The binder, an antibody Fv, covers a surface of a NifU family protein from Eubacteriales made of several strands, an adjoining helix and nearby loops. Every structure and binding effect here comes from computation, not experiment.

Target sequence: MTDKVSAVIERIRPLLQKEGKDLRLVDVNDQGIVLVRLEGDCKKCPVSAATLKLVVENLLTKEIEGINKVIGI

Starting binder: VH: QVHLVQSGAEVKEPGSSVTVSCKASGGTFGNAYVSWVRQAPGQGLEWMGGIFPKDGMTTSAQRFQGRVTFTADESTTTVYMDLSSLRSDDTAVYYCARGPDDDDDDGSRIYSLYFESWGQGTLVTVSS VL: EIVMTQSPATLSLSSGERATLSCRASRSVNDLLAWYQQKPGQAPRLLIYDASNRATGFSARFAGSGSGTEFTLTISSLQSEDSAIYYCQQYKYFPPFTFGQGTKVEIK

Folding the sequences together gives this model.
């Protein structure tokens, strides 16, 4: 599961990087919660909660069985 | 303002386990990352791991993996740290610490990583 | 993982003097750095977050500055209640979060 999650995240990263944002996979638990670390050059414009839900979480849940939520830290 | 109240001091035998509780009041506990940080006598601060109480997601420092478990009870706004296979160098004050409260209106999924609130600490003494 | 190095280990100054505490990160942590004050027998207390934002309840005598690898906590006009150990903490890299080893500030 972690390998599949990592692969999907790598496809999303270029889109974020165009805006000076990034994220990194930290872990996936047995309840389908995905923890990502929010990164980027822009100190005051991190990946938004809307982007996590509407882009990252939506794609992960559609492509990978058992994924339920994405949280950032 | 959120107050974190921890369970009382414990004296333990080597090889046993301890559970330390941390109860939050005054805020939304599940919207903050709660960490556990310990401090051996006369020493600095050491992060052990933590939990996202609403989601049940846990993280732990590598040196404690296999010995530490974090749980949460949202109904009582309490988190727990269980440390097993205790040894004398586990003698320390154990703090729970919580990031800033997420009081926004969108159910934020983004957590801050500095610790705005700290419990009073729980001394765990492992007899030698 | 990231090593946070604080200097000096102990800072002994007279009341009214300016205290300057340094914190160095082994890699850039941008401005994702906090400072904590810990008095004897007490839990740590958040003092500065995001390198320069003062936490509620601390006097403007406390100021944080720096970014990248070099950070400074300054206490203007040191007072007796400022005697404590001060820790820096980086939160760019996780896991683990890492703390500096502390700087003890004491009044002569």

HC and LC mark the binder's heavy and light chains, each numbered sequentially. Each design mutates the template, the best binder so far.

## Design 1: HC 57

Q: HC M57, in CDR-H2, lies against target D27, N29, I33 and L35. How does M to N at position 57 affect predicted binding?

A: Negative, strongly. No reliable pose emerges. Short, polar asparagine probably covers I33 and L35 poorly.

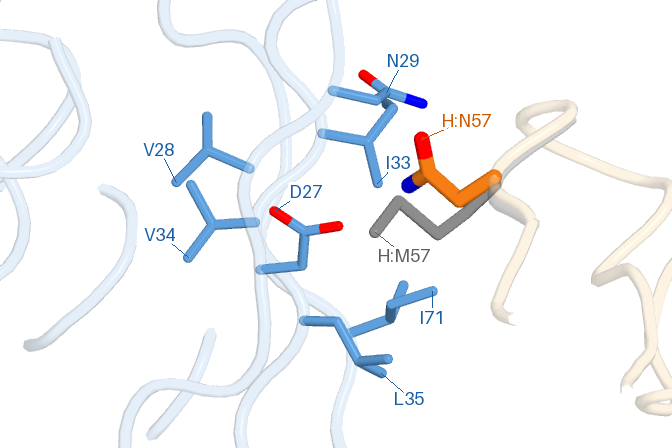
HC M to N at position 57, overlaid on the template's pose near target I33 and L35 (old side chain gray, new orange, target blue). These views use one predicted model apiece and draw its polar contacts as dashes; a bond that most other predictions lack is treated as absent in the text.

## Design 2: HC 57

Q: Would you expect M to F at HC position 57, facing that same patch, to loosen the hold?

A: No, the predicted hold tightens. F57 keeps methionine's partners, and its broad ring probably covers them better. Elsewhere, HC S112 gains a hydrogen bond to target K44. This becomes the template.

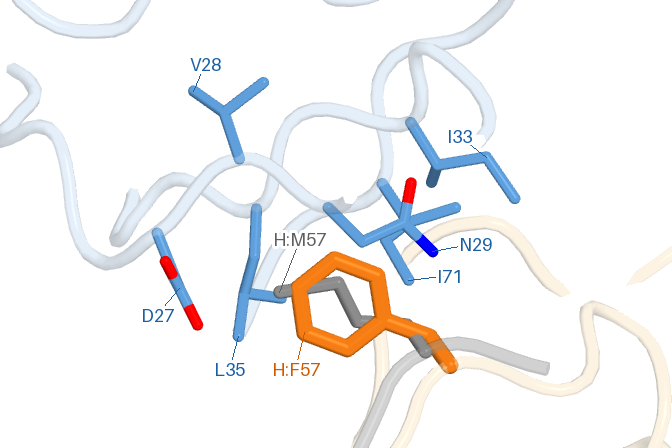
HC M to F at position 57, with target D27, N29, I33 and L35.

## Design 3: LC 95

Q: LC P95, in CDR-L3, grazes target V26. Imagine P to W at position 95. How would affinity compare?

A: Predicted affinity is lower. Tryptophan still only grazes V26, and LC K92 loses its backbone hydrogen bond to target R24. Proline may help shape this loop.

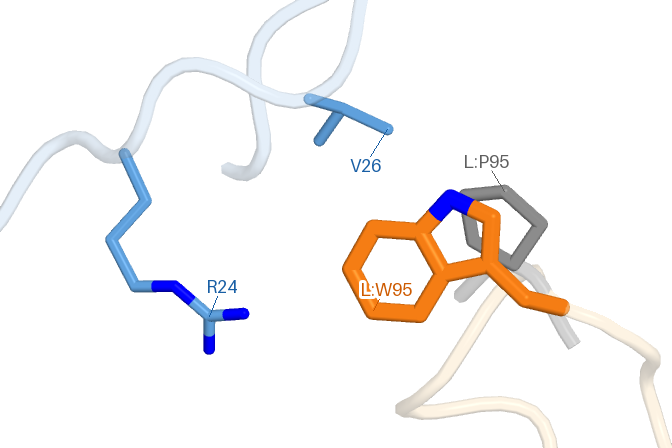
LC P to W at position 95, with target R24 and V26.

## Design 4: HC 57, 102, 104 and 111

Q: HC F57 covers its patch, D102 pairs with target K44, D104 brushes target A49, and Y111 meets target I71 and G72. What is the combined effect of F to Y at position 57, D to G at 102, D to K at 104 and Y to W at 111?

A: Strongly negative, as predicted, with no dependable pose. Removing a salt bridge may contribute, but no single mutation can be blamed.

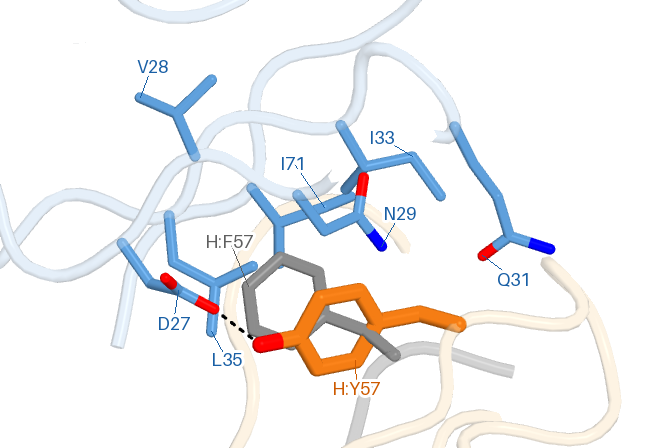
HC F to Y at position 57, with target D27, N29, I33 and L35.

## Design 5: HC 105

Q: HC D105, in CDR-H3, has only slight contact with target A49. Would D to Y at position 105 loosen the hold?

A: No, the modelled hold is about the same. Tyrosine rests on target C45, P46 and A49, but the extra contact brings no clear benefit. The template stays.

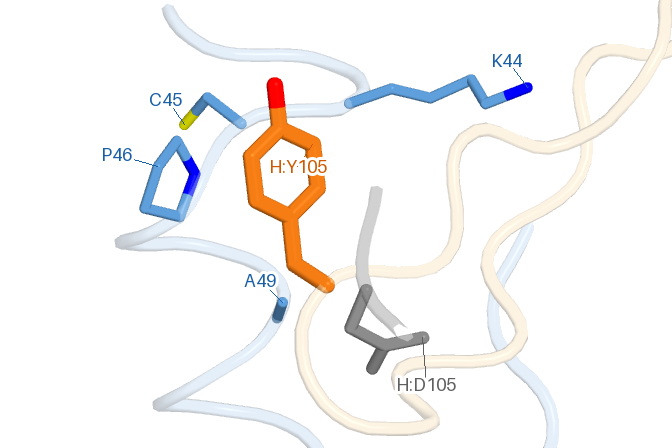
HC D to Y at position 105, with target C45, P46 and A49.

## Design 6: LC 94

Q: LC F94 sits against target L35 and I73. With F to I at position 94, how would affinity compare?

A: Predicted affinity is comparable. Isoleucine keeps only I73, while LC Y93 gains contact with target R24. A smaller hydrophobic residue seems adequate, though the template keeps F94.

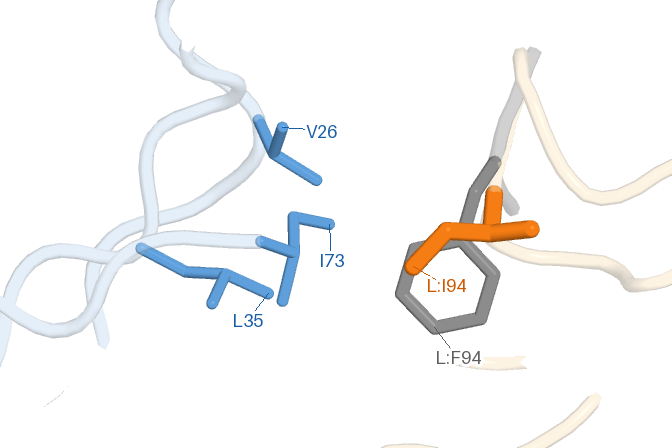
LC F to I at position 94, with target L35 and I73.

## Design 7: HC 111

Q: HC Y111, in CDR-H3, leans on target I71 and bonds backbone to backbone with G72. What does Y to S at position 111 do to predicted binding?

A: The effect is negative. Serine keeps the backbone bond but loses I71, and HC R109 loses its bonds to target E57 and G72. The ring probably steadies the loop.

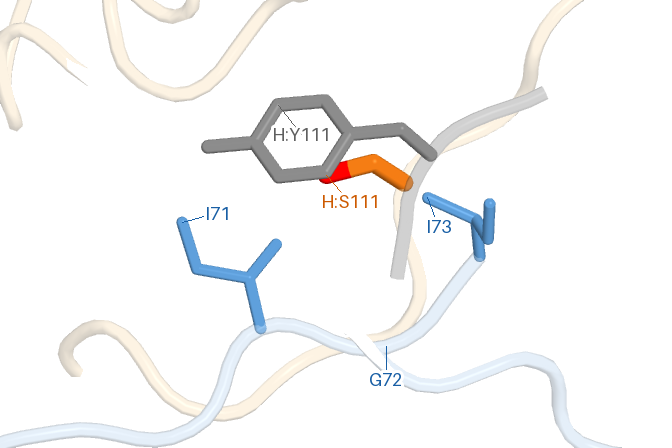
HC Y to S at position 111, with target I71, G72 and I73.

## Design 8: HC 111

Q: Would Y to D at HC position 111, beside target I71 and G72, loosen the hold?

A: Yes, the predicted hold loosens greatly, leaving no trustworthy pose. Aspartate removes the ring and probably puts a poorly tolerated charge against hydrophobic I71.

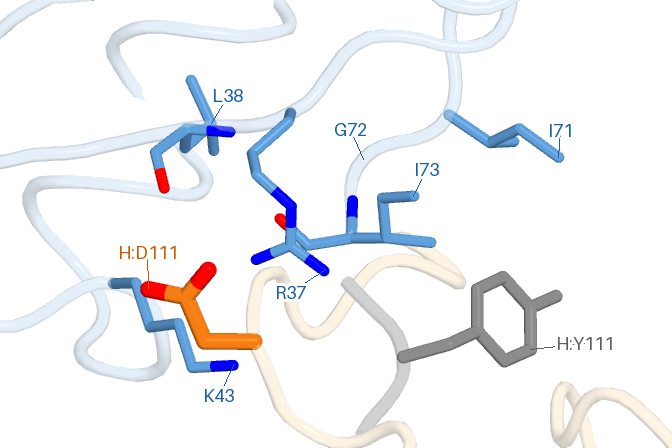
HC Y to D at position 111, overlaid on the template's pose near target I71 and G72.

## Design 9: HC 52 and 112, LC 91 and 94

Q: HC F52 contacts target L35, I71 and I73, and HC S112 bonds to target K44. LC Y91's backbone bonds to target R37, and LC F94 contacts L35 and I73. Imagine HC F to Y at position 52 and S to Y at 112, with LC Y to R at 91 and F to E at 94. How would affinity compare?

A: Predicted affinity is far lower, and the pose is unresolved. Glutamate on a hydrophobic patch and arginine near R37 are plausible culprits, but neither is tested alone.

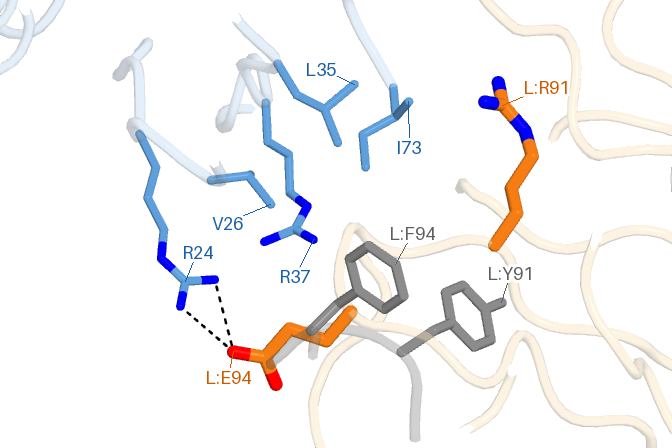
LC F to E at position 94 and Y to R at 91, with target L35, R37 and I73.

## Design 10: HC 111

Q: What is the predicted effect of Y to I at HC position 111, where tyrosine meets target I71 and G72?

A: Negative. Isoleucine keeps both contacts, so they do not explain the drop. Tyrosine's shape may matter beyond its hydrophobicity.

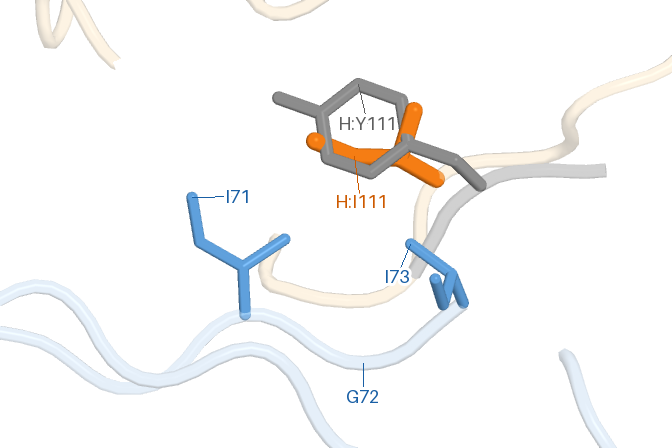
HC Y to I at position 111, with target I71 and G72.

## Design 11: HC 109

Q: HC R109 touches target L52 and positively charged K53, pairs with E57, and bonds to the backbones of V70 and G72. Would R to E at position 109 loosen the hold?

A: No, it is predicted to tighten. Glutamate keeps the G72 bond and forms a salt bridge with target K69, while HC G107's backbone bonds to K53. An acid probably suits these lysines better, despite losing E57. This becomes the template.

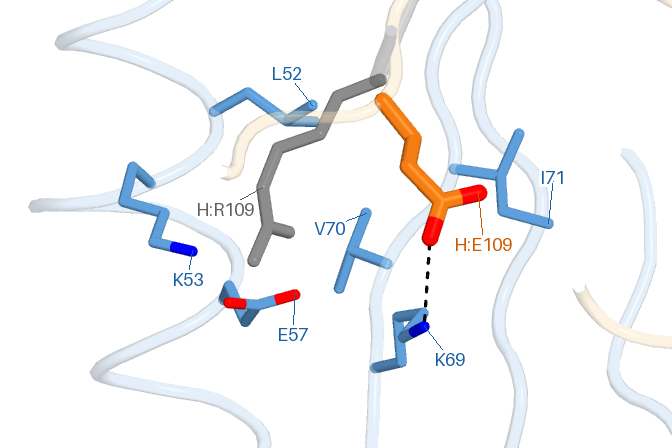
HC R to E at position 109, with target K53, E57 and K69.

## Design 12: HC 57

Q: HC F57 spans target D27, N29, I33 and L35. How would affinity compare after F to L at position 57?

A: Computed affinity is lower. The pose shifts, leucine meets target I33 and K69, and HC F52 leaves target L35 and I73. Leucine may lack the reach of methionine or phenylalanine.

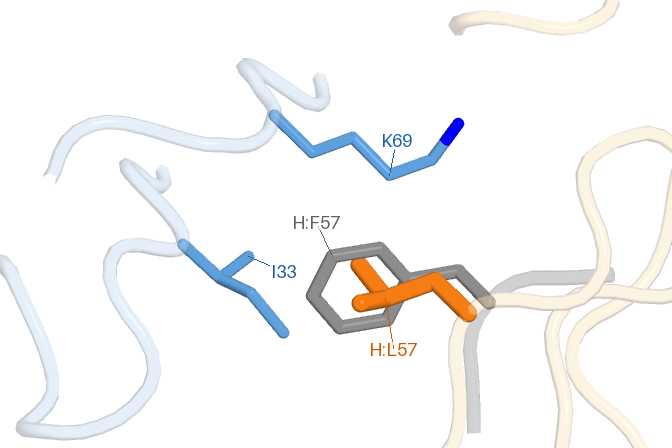
HC F to L at position 57, with the old binder overlaid on the new pose near target I33 and K69.

## Design 13: LC 32

Q: LC L32, in CDR-L1, skims target R37 and K43. How does L to D at position 32 affect predicted binding?

A: Neutral. Aspartate forms salt bridges with both, but the cost of shedding water may cancel the gain. The template stays.

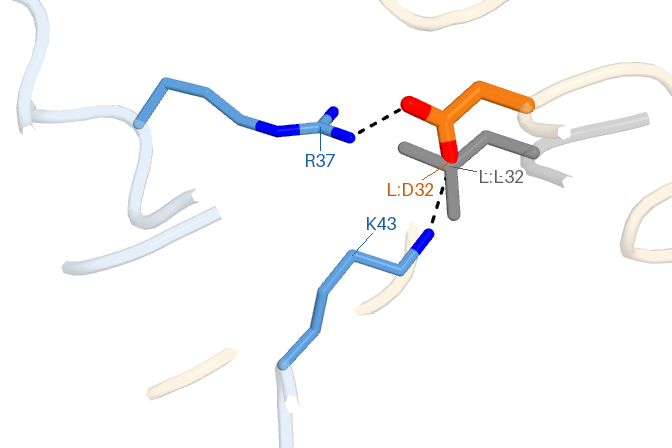
LC L to D at position 32, with target R37 and K43.

## Design 14: HC 110

Q: HC I110 nestles among target L38, S48, A49 and L52. Would I to N at position 110 loosen the hold?

A: Yes, the modelled hold loosens sharply. Asparagine only brushes target A49, G72 and I73. This largely nonpolar site probably needs a hydrophobic side chain that fits.

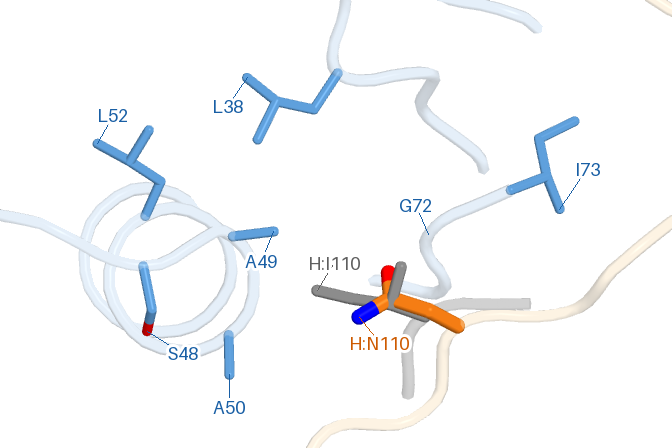
HC I to N at position 110, with target L38, S48, A49 and L52.

## Design 15: HC 111

Q: HC Y111 still meets target I71 and G72. Imagine Y to I at position 111 now that the template carries HC E109. How would affinity compare?

A: Predicted affinity is far lower. Isoleucine keeps its backbone bond but loses I71, and E109 loses its bonds to target K69 and G72. Again, tyrosine seems to support its neighbours.

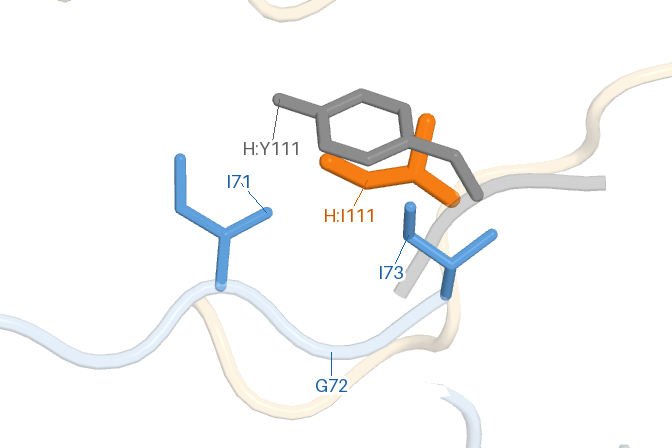
HC Y to I at position 111, with target I71, G72 and I73.

## Design 16: HC 110, 112 and 113, LC 93

Q: HC I110 sits by target L38 and L52, S112 skims target K43 and K44, and L113 contacts target I73. LC Y93 grazes target R24. What is the effect of HC I to M at position 110, S to A at 112 and L to I at 113, with LC Y to F at 93?

A: Strongly negative, as computed. M110 meets target L38, K53 and G72, leaving the helix residues S48, A49 and L52. I113 keeps I73, while A112 and F93 make no lasting contact. A poorer fit at 110 is plausible but not isolated.

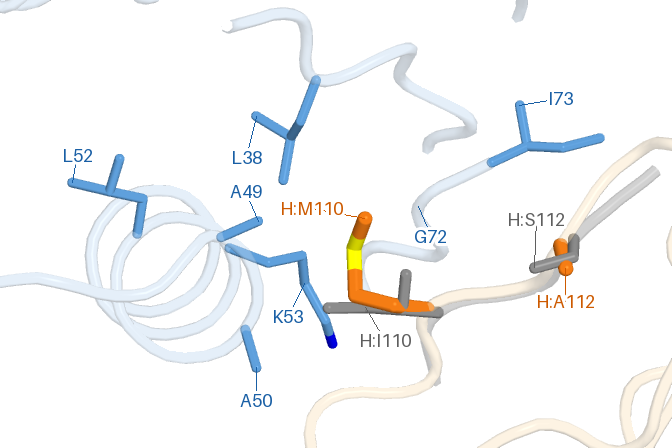
HC I to M at position 110 and S to A at 112, with target L38, L52 and K53.

## Design 17: HC 107, LC 32, 92 and 97

Q: HC G107's backbone bonds to target K53. LC L32 skims target R37 and K43, LC K92's backbone bonds to target R24 and R37, and LC F97 has no stable target contact. Would HC G to D at position 107, with LC L to D at 32, K to Y at 92 and F to L at 97, loosen the hold?

A: No, the predicted hold tightens, making this the template. D32 pairs with R37 and K43. Y92 keeps the R24 bond, lies against R37 and hydrogen-bonds to target E39. D107 only grazes K53, and L97 makes no stable contact. Less positive charge near R37 may help, but the credit belongs to the group, and D32 alone is neutral.

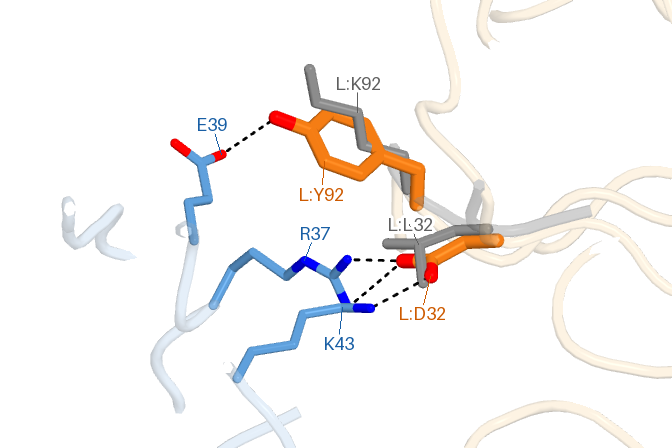
LC K to Y at position 92 and L to D at 32, with target R37, E39 and K43.

## What this target wants

Design 17 is the best overall, carrying HC F57, D107 and E109 with LC D32, Y92 and L97. It is predicted to bind far better than the start, with moderate confidence in its interface.

Final binder: VH: QVHLVQSGAEVKEPGSSVTVSCKASGGTFGNAYVSWVRQAPGQGLEWMGGIFPKDGFTTSAQRFQGRVTFTADESTTTVYMDLSSLRSDDTAVYYCARGPDDDDDDDSEIYSLYFESWGQGTLVTVSS VL: EIVMTQSPATLSLSSGERATLSCRASRSVNDDLAWYQQKPGQAPRLLIYDASNRATGFSARFAGSGSGTEFTLTISSLQSEDSAIYYCQQYYYFPPLTFGQGTKVEIK

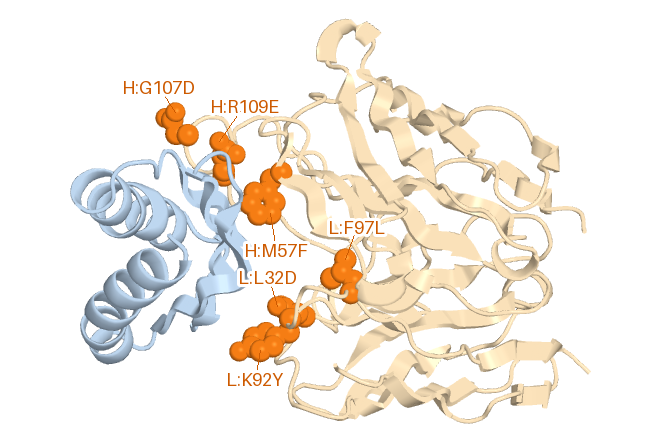
The final complex, with the target pale blue, the binder pale orange and side chains that differ from the start as orange spheres.

The predictions favor hydrophobic cover over target I33, L35, I71 and I73, supplied by HC F52, F57, Y111 and L113 and LC F94. Phenylalanine does best among the residues tried at HC 57, while LC 94 also accepts isoleucine. They favor keeping HC I110 against the helix, and the backbone bonds from HC 109 and 111 to target G72.

Around this core, they favor glutamate at HC 109, facing target K69. LC D32 and Y92 suit the region around target R37 as part of a group of mutations.

They disfavor small polar residues at HC 57, 110 and 111, leucine at HC 57, isoleucine at HC 111 and tryptophan at LC 95. Added contacts at HC 105 or LC 32 alone bring no clear predicted gain.